# Tuning a nanobody against a Leeuwenhoekiella cyclotransferase

The target was a gamma-glutamyl AIG2-like cyclotransferase from Leeuwenhoekiella, possibly one domain of it: MAFLFTYGSLQNIKIQKELFGRKLEGKKDILKKYRLGTIKIPENHPQAKTYFIAIYTGDKYDQIAGSVYELQDFELALADEYEGSSYERKIITLASNTKANIYCEIQKNNID

The starting binder was this nanobody: EVQLVESGGGLVQAGGSLRLSCVASGISLEGHFLAWYRQPPGNERDWVATILDDVTNYADSVKGRFTVSRDNAKNTLYLQMNSLEPEDTATYYCWDNQYDIWGQGTLVTVSS

A model of the two together, with the target as the first chain:
Amino acid sequence: MAFLFTYGSLQNIKIQKELFGRKLEGKKDILKKYRLGTIKIPENHPQAKTYFIAIYTGDKYDQIAGSVYELQDFELALADEYEGSSYERKIITLASNTKANIYCEIQKNNID
Amino acid sequence: EVQLVESGGGLVQAGGSLRLSCVASGISLEGHFLAWYRQPPGNERDWVATILDDVTNYADSVKGRFTVSRDNAKNTLYLQMNSLEPEDTATYYCWDNQYDIWGQGTLVTVSS
């Protein structure tokens, strides 16, 4: 069992049913010190190729609202497949003090 | 029948202001993750702003000039656009993430 905070298309009921086979029961929460941006992903998605992405800023005035879902381990693996390799997944403490997985911008400044 | 209907578009001089409305019928917008997008002539649809409850996020190109808001009693999403520039010329669409539904759009033309 794991918590997942989502701020994009995984909040969509049709996508939840298609991906998980069920509507998820979620709780609203806030991811602090991140701002919402967009990323172009070179995939064959039928919609726009631009997706939402959480960008860490460290600024206390930046925040993203979203939903927290409790997922089984296999469901988190399905979410990983859906989000693909353009995101980094990490565990963050949300404004509610819930520790949850988030999909965010890949940090590429690590030379070592 | 679930519909989102945008209105308030038109021709405006650079530096001017417009307020767009998106009225929902057949669903309640309350508690939903909502967005404005725009499609400039001959280009793809771009994200403009998001709102979930009272948390908002904006594309860099409109930050400080545009304000997204909602009135739950009127089941309406708004976009206040100030300091308009010719590059803001586009068809503006509202979007409900939970149901993945779009309005049919309202055209905004900003002349120099």
């Amino acid at each position: 069992m794991a918590f997942l905070f989502t701020y994009g298309s995984l909040q969509n009921i049709k996508i939840q049913k298609e991906l998980f086979g069920r509507k998820l029961e979620g709780k609203k929460d806030i991811l602090k010190k991140y701002r919402l941006g967009t990323i172009k992903i070179p995939e064959n998605h039928p919609q726009a190729k631009t997706y939402f992405i959480a960008i860490y800023t460290g600024d206390k005035y930046d925040q993203i609202a979203g939903s927290v879902y409790e997922l089984q381990d296999f469901e988190l693996a399905l979410a990983d497949e859906y989000e693909g390799s353009s995101y980094e997944r990490k565990i963050i403490t949300l404004a509610s003090n819930t520790k949850a997985n988030i999909y965010c911008e890949i940090q590429k400044n690590n030379i070592d | 029948e679930v519909q989102l209907v945008e209105s308030g578009g038109g021709l405006v001089q650079a530096g001017g202001s417009l307020r767009l409305s998106c009225v929902a019928s057949g669903i309640s917008l309350e508690g939903h993750f909502l967005a404005w997008y725009r499609q400039p002539p001959g280009n793809e649809r771009d994200w403009v702003a998001t709102i979930l409850d009272d948390v908002t996020n904006y594309a860099d190109s409109v930050k400080g000039r545009f304000t997204v808001s909602r009135d739950n009693a009127k089941n309406t999403l708004y976009l206040q656009m100030n300091s308009l520039e010719p590059e803001d010329t586009a068809t503006y669409y509202c979007w409900d993430n939970q149901y993945d539904i779009w309005g049919q759009g309202t055209l905004v033309t900003v002349s120099s």

All structures and binding effects here were computed, and none were measured. Numbering runs sequentially along each chain, without an antibody numbering scheme.

The site combined strands with a loop and helix stretch running from target Tyr7 to Ile13. The binder's Phe33, Trp47, Thr50 and Trp95 gathered around target Phe52. Its CDR2 loop lay against target Lys28, Leu36 and Gln63 to Gly66, while CDR3 reached Gly8 and Asn12. This design was the first baseline, and each mutant was compared with the baseline of its time.

## 1. Substitutions in all three CDRs

The first mutant combined Gly31 to Arg, Phe33 to Trp, Val55 to Ile and Asn97 to Thr, and predicted affinity fell. Trp33 touched more of the target, and Ile55 traded target Ile64 for Ile30. However, Arg31 put a positive charge near target Lys28, and Thr97 lost the hydrogen bonds to target Gly8 and Asn12. Either could have outweighed the extra packing.

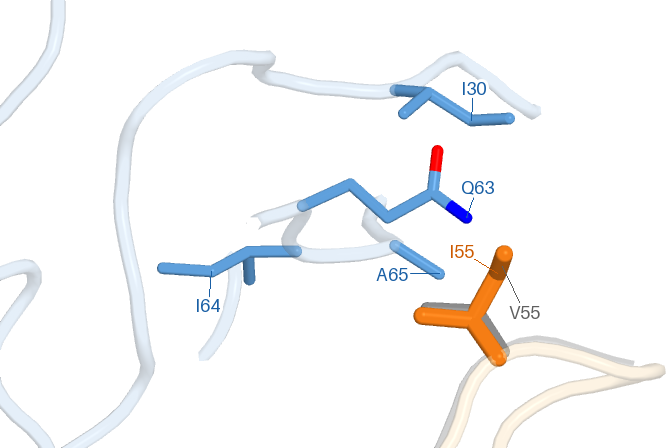
Val55 to Ile beside target Ile30, Gln63, Ile64 and Ala65, with the old side chain gray, the new one orange and target residues blue. These views use one predicted model apiece and draw its polar contacts as dashes; the description keeps to bonds found in a majority of the models.

## 2. Phe33 to Tyr

Changing Phe33 to Tyr in CDR1 left predicted affinity about level. The ring left target Phe52 for Tyr7 and Gln11, and the residue hydrogen bonded to the Tyr7 backbone. Binder Val55 also lost contact with target Ile64, so gains and losses apparently balanced. Phe33 stayed.

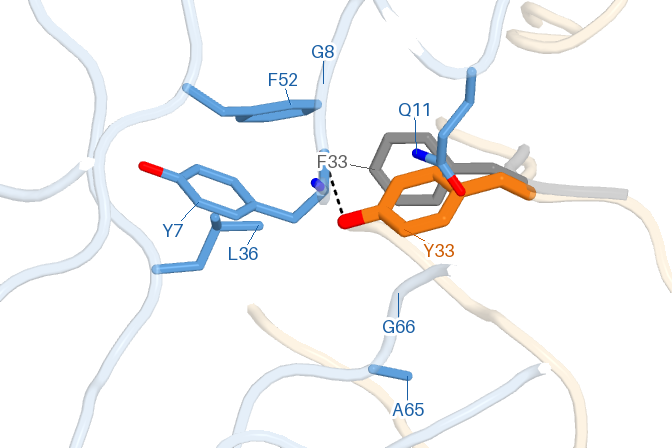
Phe33 to Tyr with target Tyr7, Gln11 and Phe52.

## 3. Positions 33, 52, 55 and 57

With Phe33 to Ile, Leu52 to Pro, Val55 to Tyr and Asn57 to Lys, predicted affinity fell sharply. The mutant could not be placed reliably on the target. Three substitutions altered CDR2 residues that had lain against the target's strands, but the damage could not be assigned to any one.

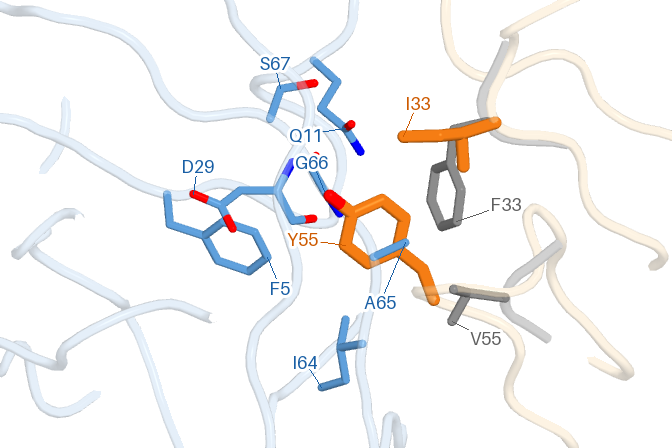
Val55 to Tyr and Phe33 to Ile, laid onto the baseline pose near target Gln11, Ile64 and Ala65.

## 4. Asn57 to Ile

Asn57 to Ile alone caused a large fall in predicted affinity and left the binding geometry uncertain. The asparagine had hydrogen bonded to the backbones of target Leu36 and Gln63. Isoleucine has no polar side-chain atoms to do that, and its branched shape may also have fitted poorly.

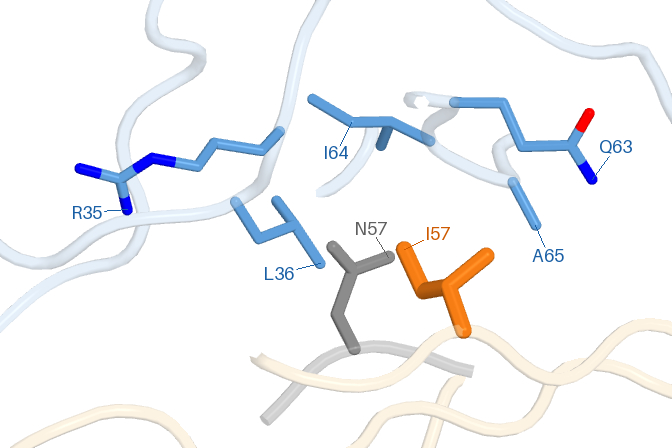
Asn57 to Ile beside target Leu36 and Gln63.

## 5. Positions 33, 53, 57 and 97

This mutant carried Phe33 to Gln, Asp53 to Trp, Asn57 to Trp and Asn97 to Thr. Predicted affinity fell steeply, and no dependable complex emerged. It replaced both hydrogen-bonding asparagines and the aspartate that had formed a salt bridge with target Lys28, leaving several plausible causes.

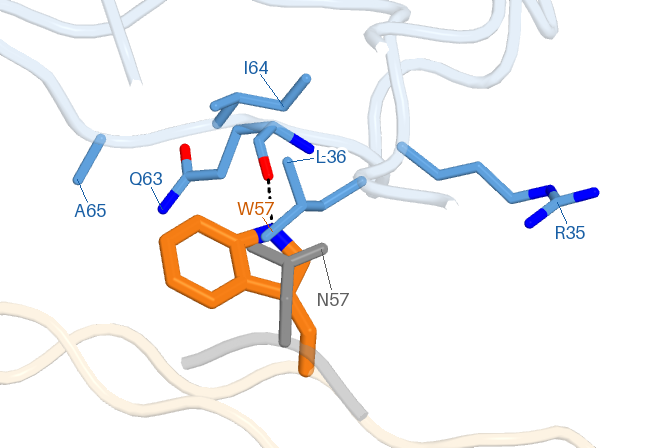
Asn57 to Trp near target Arg35, Leu36 and Gln63.

## 6. Asn57 to Gly

Predicted affinity fell with Asn57 to Gly, though less than with isoleucine. Gly57 made no lasting target contact. Binder Phe33 picked up target Tyr7 and Gln11, while Val55 lost Ile64. Since glycine adds no bulk, the result suggested that the asparagine's own contacts mattered.

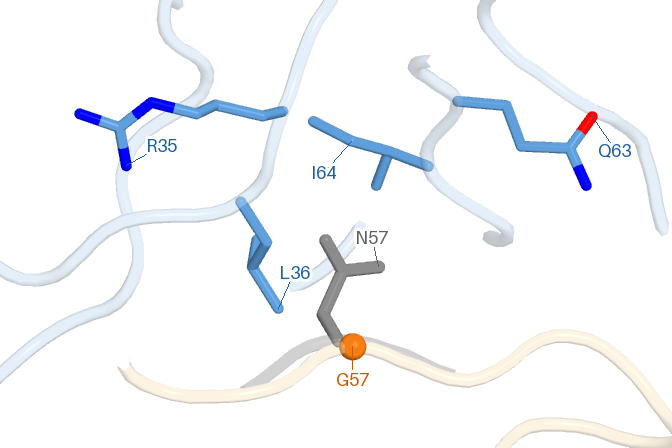
Asn57 to Gly beside target Leu36, Gln63 and Ile64.

## 7. Asp100 to Arg

Swapping Asp100 for Arg in CDR3 brought a large fall in predicted affinity, with no trustworthy placement on the target. The aspartate had only grazed target Asn12, so its contacts did not explain the result. Its charge or its influence on loop shape may have mattered.

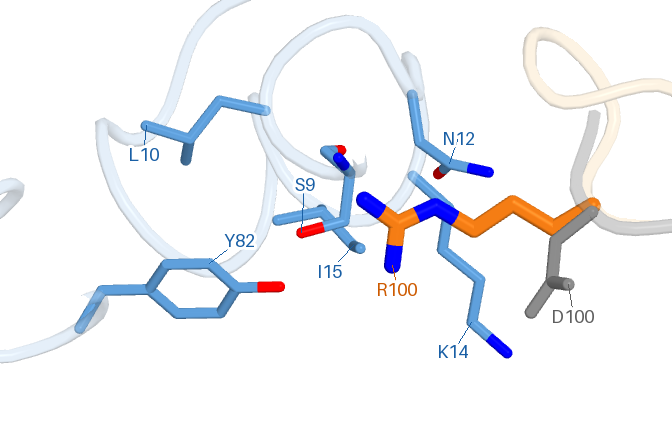
Asp100 to Arg, laid onto the baseline pose near target Asn12, Lys14 and Ile15.

## 8. Phe33 to Met

Predicted affinity rose when Phe33 was changed to Met. The methionine kept the contact with target Phe52 and added Tyr7. Its flexible, nonpolar chain probably suited the space between these aromatic residues better than a rigid ring did. This mutant became the baseline.

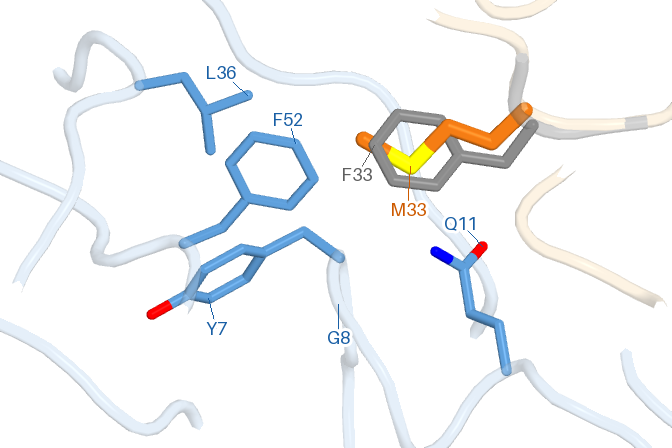
Phe33 to Met with target Tyr7 and Phe52.

## 9. Asn97 to His

Asn97 to His lowered predicted affinity. Histidine still hydrogen bonded to the target's Gly8 backbone and gained packing against Gly8 and Gln11, but the bond from its own backbone to target Asn12 disappeared. The larger ring may have nudged CDR3 out of position.

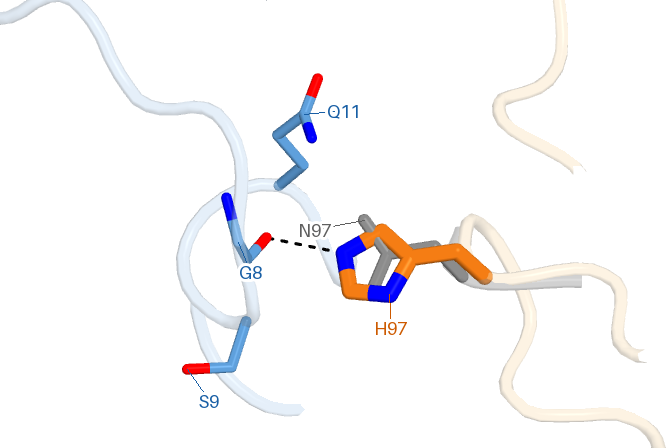
Asn97 to His beside target Gly8, Ser9 and Gln11.

## 10. Positions 53, 55, 97 and 98

Asp53 to Ser, Val55 to Leu, Asn97 to Arg and Gln98 to Arg together sent predicted affinity far down. No reliable bound structure was obtained. Two long, positive side chains now occupied the CDR3 segment that had bonded to target Gly8, Asn12 and Ile13, a possible cause that was not tested separately.

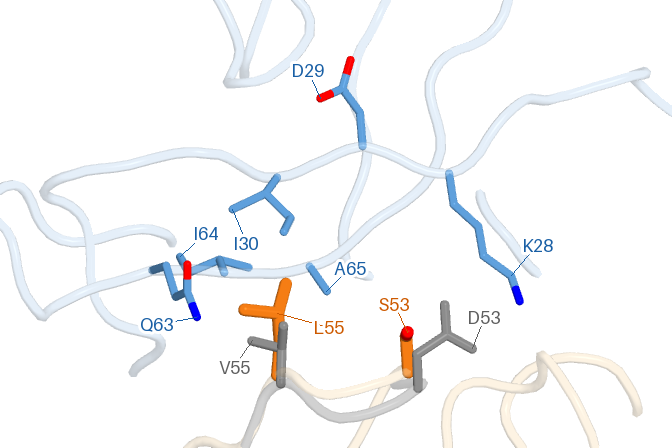
Val55 to Leu and Asp53 to Ser, laid onto the baseline pose near target Lys28, Ile30 and Ile64.

## 11. Positions 33, 52, 55 and 95

The next mutant had Met33 to Ile, Leu52 to Trp, Val55 to Ala and Trp95 to Phe. Its predicted affinity fell heavily, and its position on the target was unresolved. All four residues stayed hydrophobic, suggesting that shape also mattered around target Phe52 and Ala65.

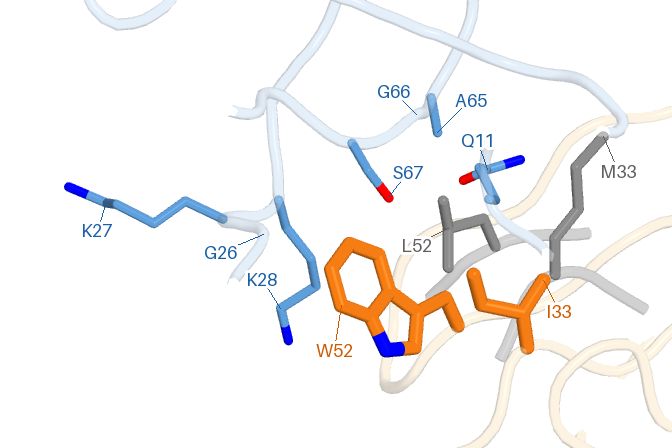
Leu52 to Trp and Met33 to Ile near target Gln11, Lys28, Ala65 and Gly66.

## 12. Tyr99 to Leu

Tyr99 to Leu made little difference to predicted affinity. Leucine gave up the packing against target Ile13 and only brushed Asn12. Elsewhere, binder Lys63 no longer sat near the like-charged target Arg35. The ring's contact seemed dispensable, although the baseline kept Tyr99.

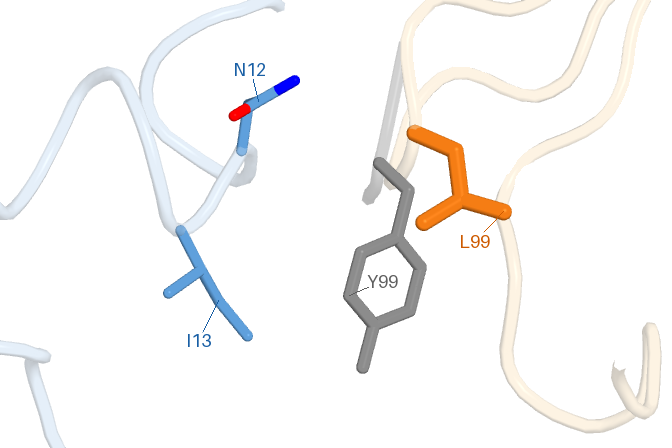
Tyr99 to Leu beside target Asn12 and Ile13.

## 13. Tyr99 to Phe

With Tyr99 to Phe, predicted affinity held roughly steady. The ring still rested on target Ile13, and binder Lys63 was again clear of target Arg35. The hydroxyl appeared to contribute little, and the substitution was not adopted.

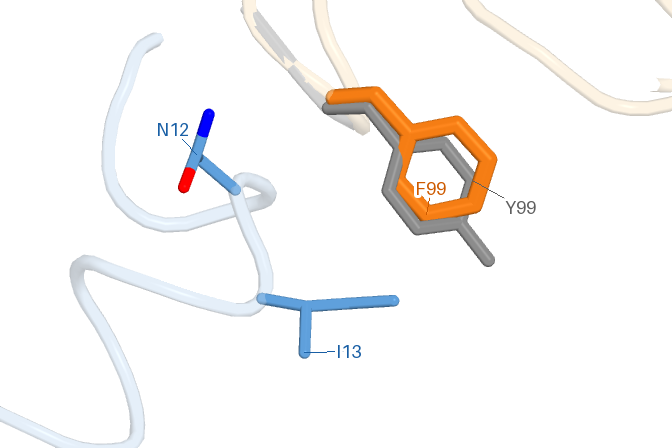
Tyr99 to Phe beside target Asn12 and Ile13.

## 14. Positions 50, 57, 98 and 99

Combining Thr50 to Ser, Asn57 to Phe, Gln98 to Val and Tyr99 to Phe produced a steep fall in predicted affinity and no convincing complex. Phe99 had been harmless alone. Losing Asn57 had already proved costly, making it the leading suspect, though the other substitutions could have contributed.

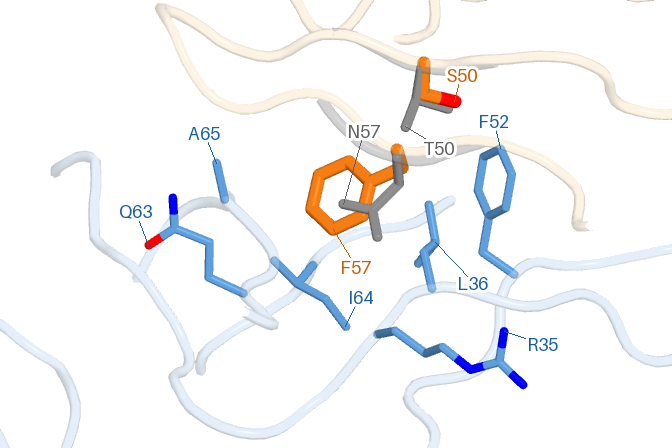
Asn57 to Phe and Thr50 to Ser, laid onto the baseline pose near target Leu36, Phe52 and Gln63.

## 15. Positions 31, 50, 98 and 99

Gly31 to Asn, Thr50 to Trp, Gln98 to Gly and Tyr99 to Thr came next. Predicted affinity fell a long way, and the binding mode was uncertain. Tryptophan may have crowded the space threonine had filled against target Leu36 and Phe52, or glycine may have loosened CDR3.

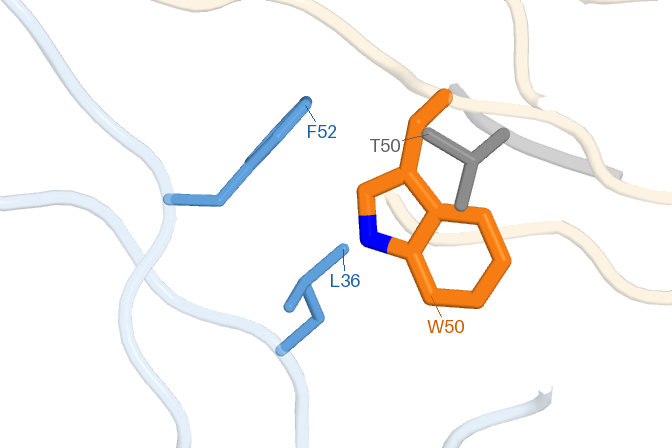
Thr50 to Trp against target Leu36 and Phe52.

## 16. Thr50 to Val

Predicted affinity was essentially unchanged by Thr50 to Val in CDR2. Valine, similar in shape, kept the contacts with target Leu36 and Phe52, suggesting that the hydroxyl was unnecessary. Binder Leu52 gained contact with target Lys28, while Asp53 lost its salt bridge and Trp95 left target Phe52. Thr50 was retained.

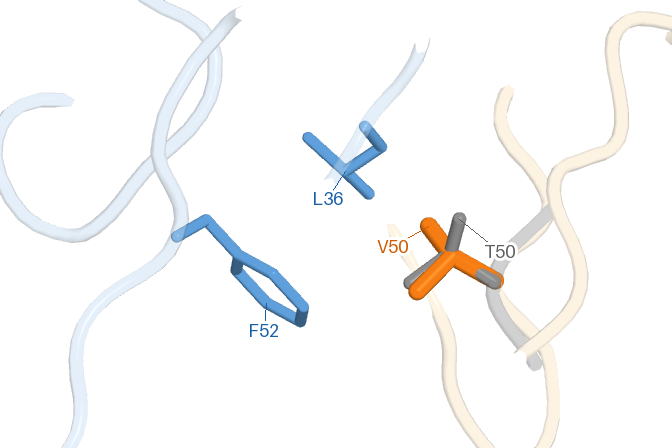
Thr50 to Val against target Leu36 and Phe52.

## 17. Positions 32, 57, 97 and 99

For the mutant with His32 to Asp, Asn57 to Ser, Asn97 to Gln and Tyr99 to Arg, predicted affinity fell. Gln97 preserved the bonds to target Gly8 and Asn12 and added one to Gln11. Ser57, however, lost both bonds to the target backbone, and neither Asp32 nor Arg99 held a contact. Binder Met33 and Trp95 also slipped off target Phe52. Together these losses probably outweighed the new bond.

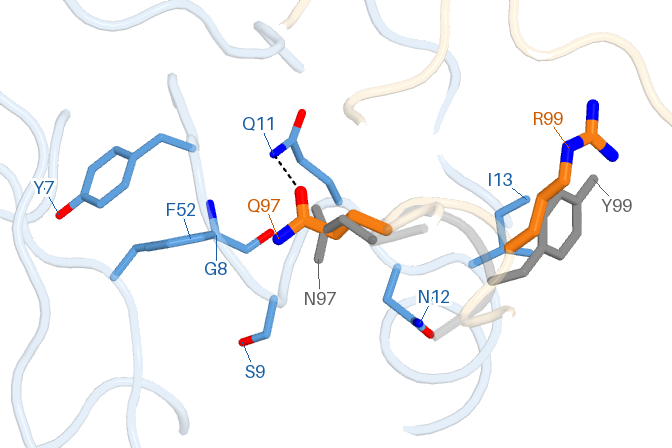
Asn97 to Gln and Tyr99 to Arg near target Gly8, Gln11, Asn12 and Ile13.

## 18. Positions 31, 34, 53 and 98

Gly31 to Ser, Leu34 to Val, Asp53 to Ser and Gln98 to Glu together raised predicted affinity. Ser53 gave up the salt bridge to target Lys28, but the Ser31 backbone hydrogen bonded to that lysine and binder Leu52 packed against it. Glu98 kept its backbone bonds to target Asn12 and Ile13 while losing its packing on Ile13. Position 34 had no stable target contact before or after. No single substitution could be credited, and all four entered the baseline.

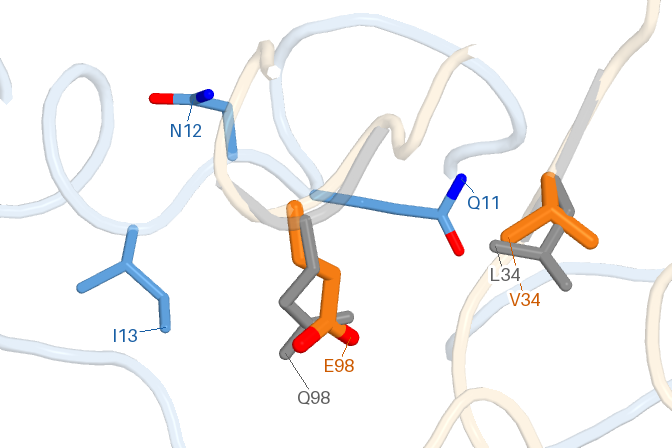
Gln98 to Glu and Leu34 to Val, with target Gln11, Asn12 and Ile13.

## 19. Asp100 to Leu

Replacing Asp100 with Leu reduced predicted affinity. Leucine made fuller contact with target Asn12, but binder Trp95 lost target Phe52. As with arginine, removing the aspartate may have disturbed the loop or the local charge balance, although the contacts did not settle the cause.

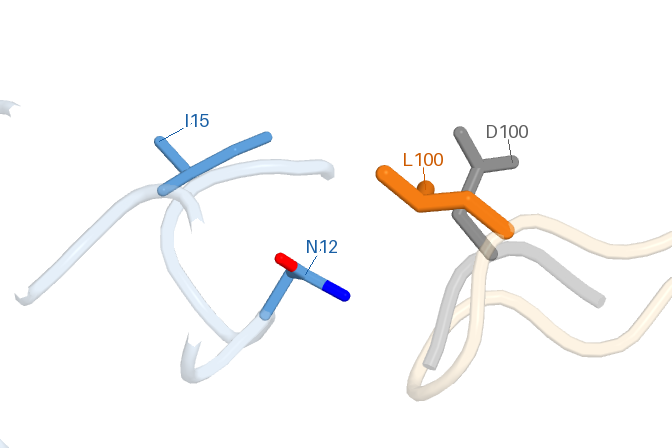
Asp100 to Leu beside target Asn12 and Ile15.

## The final design

The best design was mutant 18: EVQLVESGGGLVQAGGSLRLSCVASGISLESHMVAWYRQPPGNERDWVATILSDVTNYADSVKGRFTVSRDNAKNTLYLQMNSLEPEDTATYYCWDNEYDIWGQGTLVTVSS

It carried Gly31 to Ser, Phe33 to Met, Leu34 to Val, Asp53 to Ser and Gln98 to Glu. Its predicted affinity was far above that of the start, and its interface was modelled with confidence. In that model, Met33 packed against target Tyr7 alone, and framework Glu44 formed a salt bridge with target Lys40.

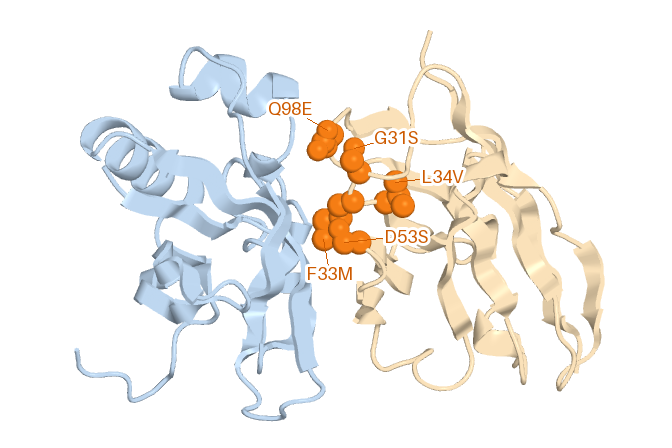
The final complex, with the target pale blue, the binder pale orange and side chains that differ from the start as orange spheres.

## What this target wants

The predictions favored a binder with well-placed hydrogen bonds around a fitted hydrophobic patch. Asn57 had the clearest support, bonding to the backbones of target Leu36 and Gln63, and every mutant that replaced it fared worse. At the other anchor, Asn97 and the backbone of residue 98 held target Gly8, Asn12 and Ile13.

For packing, the models favored flexible Met33 against target Tyr7 and a small threonine or valine at position 50 against Leu36 and Phe52. Binder Trp47 and Trp95 also covered Phe52, while Leu52 and Val55 lay on the strand around target Ala65, though none of these four was tested alone. Position 99 accepted tyrosine, phenylalanine or leucine, and the Asp53 salt bridge could be spared in the final combination.

The predictions argued against replacing Asn57 or Asp100, and against histidine at position 97. More tentatively, they disfavored bulky residues in CDR2 and new positive charges in CDR3 or beside target Lys28.